User: The target is the transcriptional regulatory protein YycF from Paracoccus.

Target sequence: MLDILMIEDEPNIAEAVRFILSREGWQVALHGDGLGGIEAIRGAKPRLVILDVMLPHRSGTEILAELRGDHDPSLAATPVLMLTARGQAGLEMPQADAVLAKPFANNDLRAMVRRMLV

Starting nanobody, numbered sequentially along the chain: QVQLQESGGGTVQPGGSLKLSCSAAPELISRVNLMGWFRQAPGQEREFVAGILLRRGATYYADSVKGRFTISRDNAMNAVYLQMNSVKAEDTAVYYCAAMRYLQPYLGAENFDYWGQGTQVTVSS

Predicted complex (target, then binder):
């Protein structure tokens, strides 16, 4: 069973996050585009989605809305950590479980994921 | 306008039980991800006791209360409960209901956005 699906189009960020989280023993998969994001979630059924707001083709907030509207209640309730860029203060995302602004400390990322996977 | 309201505080003997309730305004319930309880003894800072994630019901406990206290939620009543069993003298405190909009890495008081007025729990013979 996959622990974490990360949807992030910047490969350096995606690989850094995978490295950090994999050292904790979690299985991490990457999806590099907003296109296909909801299908990747449906197919992998991860325990946690890490979702960048700014993605090509389909934004993270659009993917989140699709997930929360899913007919499968357990999938629709999947924990979601949204990643935001600098300058996105005040963006309301009531359907997200948590928000982490970039740049973030490695310890904060690990602590957040551990809390969300419990 | 009161957004969180505690009830159920009182005096209880050591080893006894007490149930605290926190009612939340419906508008607040739709905006928060975690509800929980803090407590403050005289001369101490507020400390986290227990919390529950509203979307999926996961729970968190301070080490000092694990196995003795249980947090639960009644979706129909917009209420969160703290069942306190096997109480000890050190559980004497004002208990506060609190809520957090977005889950944070740490459950310190500074990360909670909404607070109730507090209810006194006194453990005495």
């Amino acid at each position: 069973m996959l622990d974490i699906l990360m949807i992030e189009d910047e490969p350096n960020i995606a690989e850094a996050v995978r490295f950090i989280l994999s050292r904790e023993g979690w299985q991490v998969a990457l999806h590099g585009d907003g296109l296909g994001g909801i299908e990747a979630i449906r197919g992998a059924k991860p325990r946690l989605v890490i979702l960048d707001v700014m993605l090509p083709h389909r934004s993270g907030t659009e993917i989140l809305a699709e997930l929360r509207g899913d007919h499968d209640p357990s999938l629709a309730a999947t924990p979601v950590l949204m990643l935001t860029a600098r300058g996105q203060a005040g963006l309301e995302m009531p359907q997200a479980d948590a928000v982490l602004a970039k740049p973030f400390a490695n310890n904060d990322l690990r602590a957040m994921v551990r809390r969300m996977l419990v | 306008q009161v957004q969180l309201q505690e009830s159920g505080g009182g005096t209880v003997q050591p080893g006894g039980s007490l149930k605290l309730s926190c009612s939340a305004a419906p508008e607040l319930i739709s905006r928060v991800n975690l509800m929980g309880w803090f407590r403050q003894a005289p001369g101490q800072e507020r400390e986290f006791v227990a919390g529950i994630l509203l979307r999926r019901g996961a729970t968190y406990y301070a080490d000092s209360v694990k196995g003795r206290f249980t947090i639960s939620r009644d979706n129909a009543m917009n209420a969160v409960y703290l069942q306190m069993n096997s109480v000890k003298a050190e559980d004497t405190a004002v208990y506060y209901c609190a809520a957090m909009r977005y889950l944070q890495p740490y459950l310190g008081a500074e990360n909670f956005d909404y607070w109730g007025q507090g209810t006194q729990v006194t453990v005495s013979s």

All structures and binding outcomes discussed here are computed rather than measured.

The first round pairs L34M in the binder's CDR1 with L53R in CDR2. Neither leucine makes lasting contact with the target. Can I order this without worrying about losing binding?

Advisor: Yes, binding is predicted to improve, and both mutations enter the working design. M34 stays out of contact, but R53 forms a salt bridge with target D97, rests against target M116 and hydrogen-bonds to its backbone. Arginine's reach and charge probably explain the gain, though it is not tested alone.

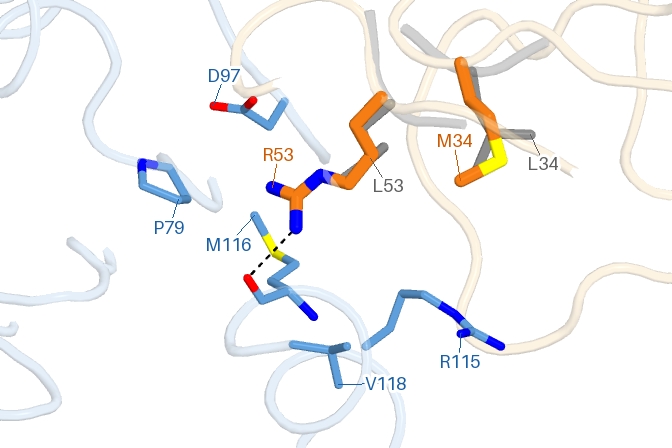
L53R and L34M near target D97 and M116, with old side chains gray, new ones orange and target residues blue. The close-ups each come from a single predicted structure, whose polar contacts are dashed; some don't hold up in repeat predictions, and the text doesn't count them.

User: Binder R53 and R55 both pair with target D97, and R55 also meets target R68, A77 and Q95. Do R53L and R55S leave binding intact?

Advisor: No, predicted binding falls sharply, with no reliable placement on the target. The starting design manages with L53, so suspicion falls on S55, which is too short and uncharged to replace arginine.

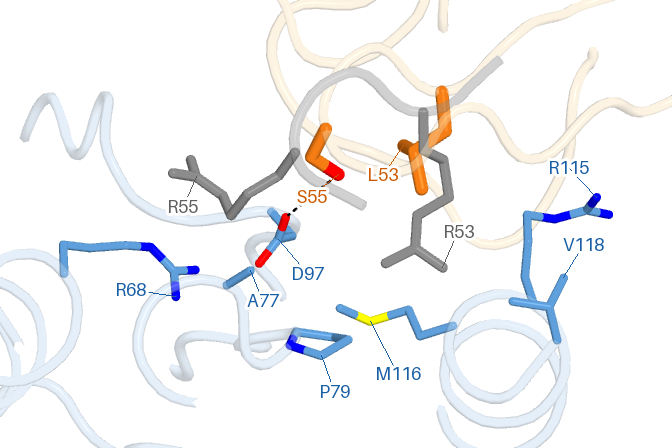
R55S and R53L with target R68, A77, D97 and M116.

User: Next come R53I, R56Q and, in CDR3, L107W. Binder R53 holds target D97 and M116, R56 lies against target A77 and P79, and L107 against target R115. Would these raise or lower binding?

Advisor: Lower it greatly, the prediction suggests. No convincing complex forms. Isoleucine cannot make R53's polar bonds and tryptophan may be too bulky, but the effects cannot be separated.

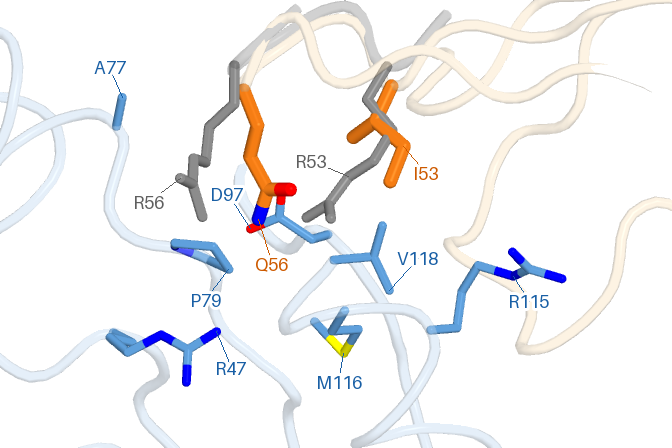
R53I and R56Q, overlaid on the earlier design's pose, with target A77, P79, D97 and M116.

User: Binder S30 grazes target P94, N33 hydrogen-bonds to the backbone of target A96 and D97, and Y60 covers target R115 and V118. Is it safe to order S30D, N33H and Y60R?

Advisor: No, expect a large loss, as the binding pose becomes uncertain. Histidine may not reproduce asparagine's hydrogen bonds, and R60 would bring positive charge toward target R115.

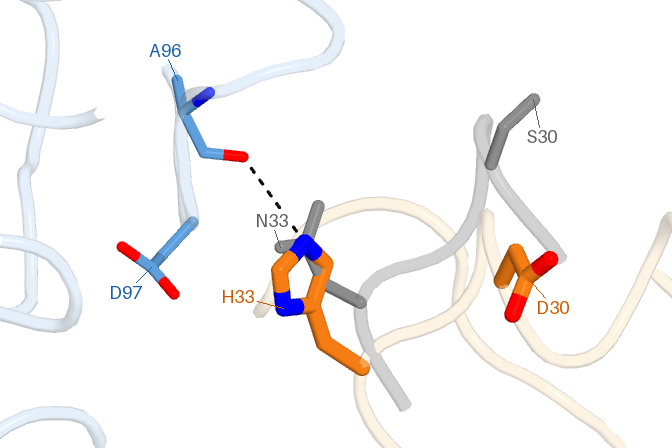
N33H and S30D with target A96 and D97.

User: Binder I29 has no persistent target contact, while L107 leans on target R115. Does binding survive I29V with L107F?

Advisor: Yes, and it is predicted to improve, so both join the working design. V29 remains off the interface and F107 still meets target R115. Binder A58 gains contact with target V118 and binder Y102 with target M93, while some hydrogen bonds disappear. An aromatic face can suit arginine, but either mutation could be responsible.

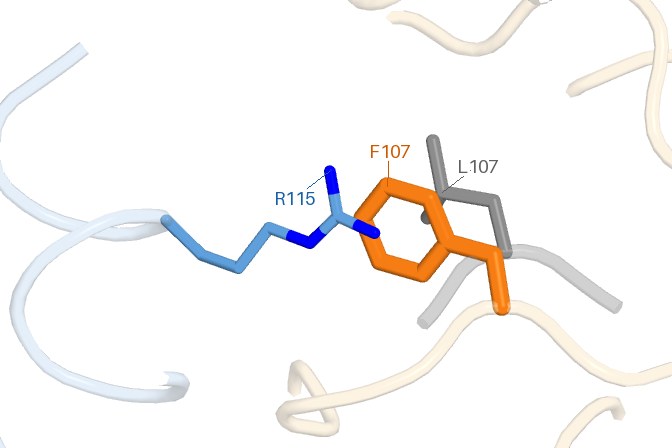
L107F beside target R115.

User: Binder N33 bonds to the target A96 backbone, R55 pairs with target D97, and A58 touches target V118. Which way would N33S, R55M and A58F move binding?

Advisor: Far down, by the prediction, with no dependable pose. Two polar contacts around target A96 and D97 are disturbed together, a plausible cause, although the larger F58 could also crowd the interface.

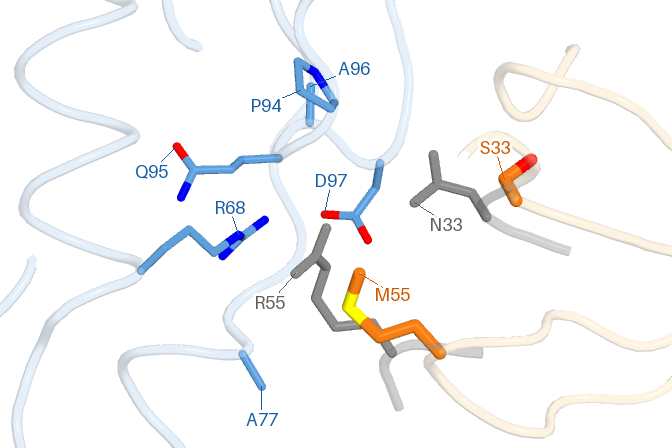
R55M and N33S with target R68, Q95, A96 and D97.

User: In CDR3, R101 forms a salt bridge with target E92. Binder L103 sits against target R115 and M116 and shares a backbone hydrogen bond with target D97. Can I order R101L and L103Q without risking binding?

Advisor: No, binding is expected to drop steeply, and the nanobody finds no clear position. Leucine cannot pair with glutamate, and polar glutamine probably suits the methionine contact poorly.

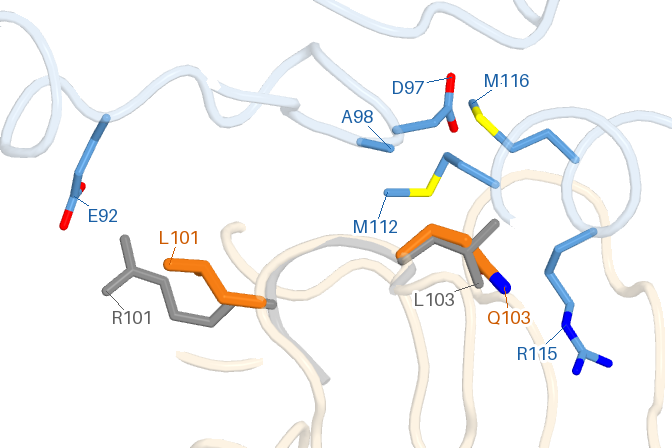
L103Q and R101L with target E92, D97, R115 and M116.

User: Binder R55 bridges to target D97, while Y106 hydrogen-bonds to target D108 and touches target A111. Is binding preserved with R55S and Y106E?

Advisor: No, the prediction shows severe impairment and no trustworthy pose. This again implicates the loss of R55, though E106 might also be repelled by target D108.

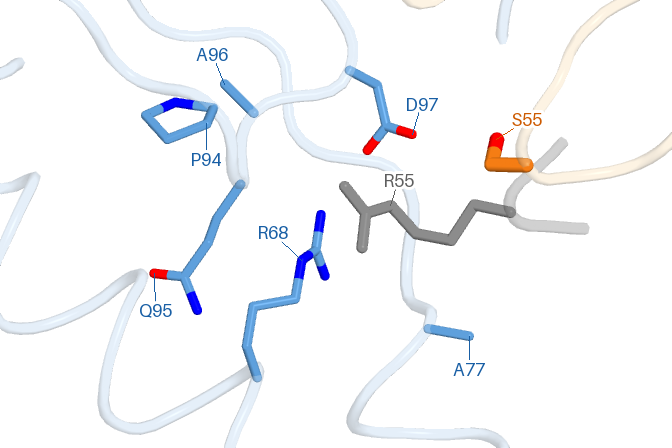
R55S with target R68, A77, Q95 and D97.

User: Binder A58 contacts target V118, and F107 contacts target R115. Would A58M and F107Y strengthen or weaken binding?

Advisor: Weaken it, most likely, in the computed comparison. Both new residues keep those partners, but binder Y60 lets go of target R115, and binder R53 loses its salt bridge, despite new hydrogen bonds elsewhere. The added bulk may displace Y60.

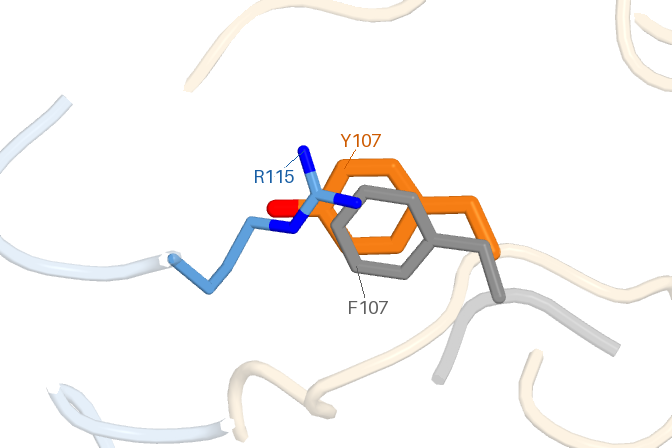
F107Y beside target R115.

User: Binder L103 meets target D97, R115 and M116, and Y106 meets target D108 and A111. Could I order L103V and Y106L without losing binding?

Advisor: Yes, predicted binding holds about steady, so the working design stays as it is. V103 keeps the backbone bond to target D97 but no longer reaches target M116, and L106 makes no lasting contact. The tyrosine appears dispensable, and a smaller hydrophobic residue seems adequate at 103.

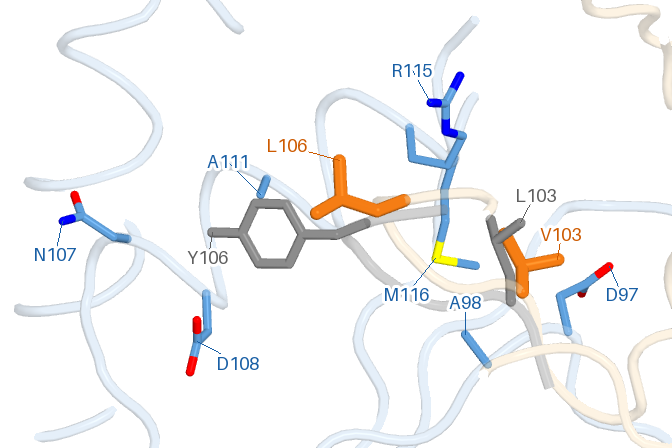
L103V and Y106L with target D97, D108, A111 and M116.

User: Binder Q104 only brushes target M112 and R115, and F107 rests on that same arginine. Do Q104Y and F107W leave binding intact?

Advisor: No, they are predicted to damage it badly, leaving no credible complex. Two larger aromatics may overcrowd this helix face. Both variants containing W107 lose their pose, though neither isolates it.

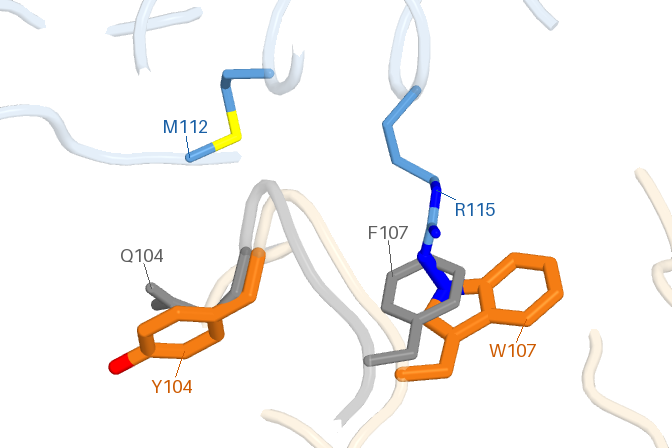
Q104Y and F107W with target M112 and R115.

User: Binder R56 lies on target A77 and P79, R101 pairs with target E92, and F107 touches target R115. Should R56I, R101K and F107L raise or lower binding?

Advisor: Raise it, according to the prediction, and the working design takes all three. I56 just grazes target A77, K101 preserves the salt bridge, and L107 still touches target R115. Binder N33 and R53 regain hydrogen bonds to the target backbone, while R53 loses its salt bridge. The contacts do not single out a cause, but phenylalanine is evidently not required at 107.

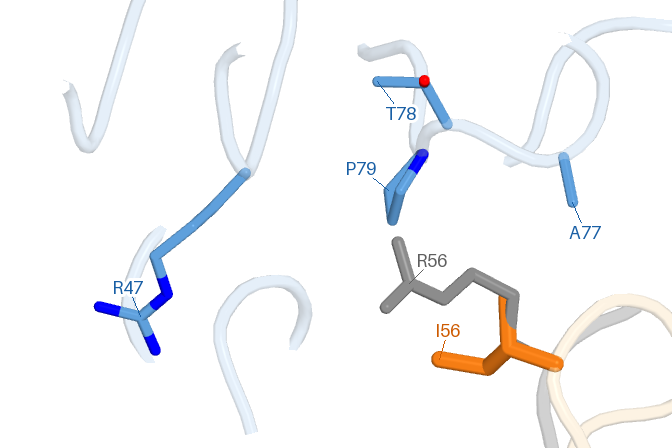
R56I with target R47, A77 and P79.

User: Binder R55 pairs with target D97, and L103 contacts target D97 and M116. Binder P105 nestles against target A111 and M112, its backbone bonded to target R115. Can I safely order R55Q, L103V and P105L?

Advisor: No, a major loss is predicted, with the docking unresolved. V103 is tolerated in an earlier round, which points toward losing R55's charge or proline's hold on the loop shape.

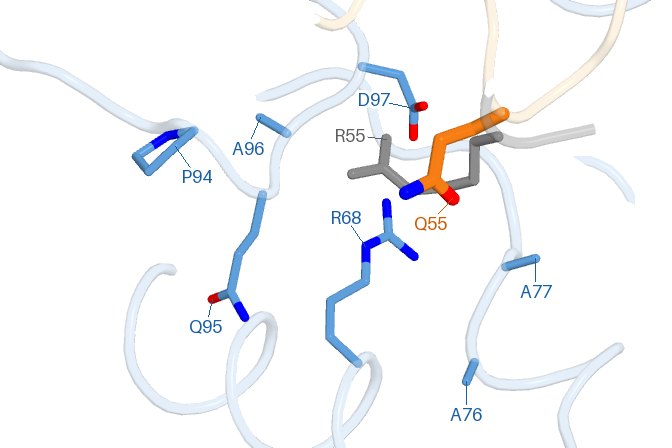
R55Q with target R68, A77, Q95 and D97.

User: Binder Y102 lies across target A98 and V99 and hydrogen-bonds to the target M93 backbone, while L107 touches target R115. Does binding withstand Y102N and L107R?

Advisor: No, it is predicted to be much weaker. N102 bonds to the target A96 backbone instead but gives up the ring's hydrophobic packing, and R107 sits near the like-charged target R115. Both probably hurt.

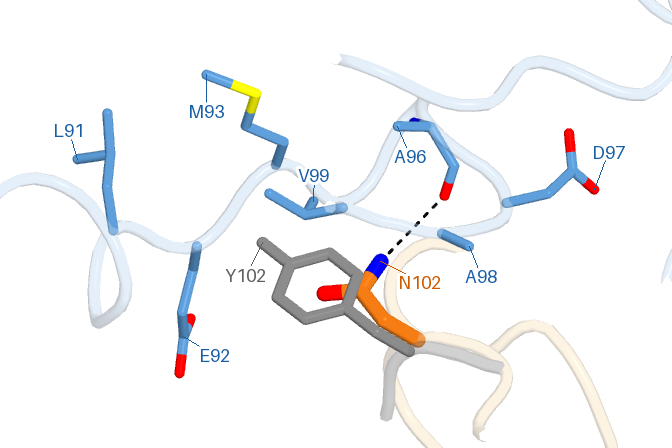
Y102N with target M93, A96, A98 and V99.

User: Binder R31 has no stable target contact, and Y106 touches target A111. Would R31Y and Y106R raise or lower binding?

Advisor: Neither; predicted binding is about the same, and the working design is unchanged. Y31 skims target P94 and R106 makes no lasting contact, suggesting that both positions are peripheral.

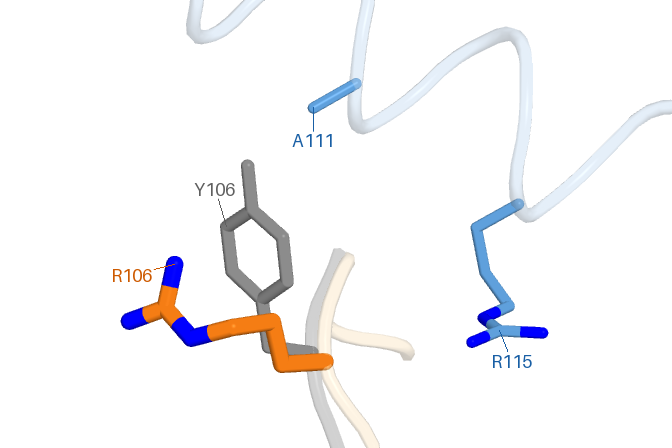
Y106R with target A111 and R115.

User: Which design comes out best, and what does this target want?

Advisor: The best carries I29V, L34M, L53R, R56I and R101K. It is predicted to bind far better than the starting nanobody, with a confidently modelled interface.

Final sequence: QVQLQESGGGTVQPGGSLKLSCSAAPELVSRVNMMGWFRQAPGQEREFVAGIRLRIGATYYADSVKGRFTISRDNAMNAVYLQMNSVKAEDTAVYYCAAMKYLQPYLGAENFDYWGQGTQVTVSS

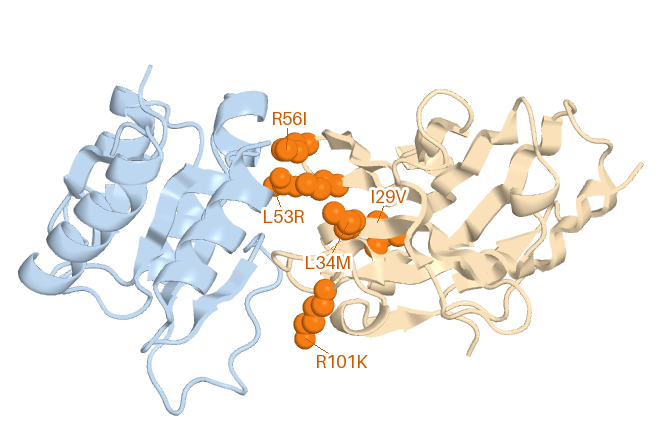
The whole final complex, with the target pale blue, the binder pale orange and side chains that differ from the start as orange spheres.

The predictions favor polar contacts along the target loop from E92 to D97: binder N33 for backbone hydrogen bonds, R55 for the D97 salt bridge, and a positive residue at 101 for E92. Every variant replacing R55 loses its pose, although other mutations always accompany the change. Arginine is also favored at binder 53, where it reaches target M116.

Hydrophobic packing completes the modelled interface: binder Y102 on target A98 and V99, and binder Y60, leucine or valine at 103, P105, and leucine or phenylalanine at 107 along the target helix from A111 to M116. Binder positions 31 and 106 appear flexible, and 56 needs no charge.

Because every round combines mutations, the cautions are inferences. The predictions argue against removing the positive charge at binder 55 or 101, putting small or polar side chains in place of Y102 or polar ones in place of L103, and presenting arginine or tryptophan to target R115 from binder position 107.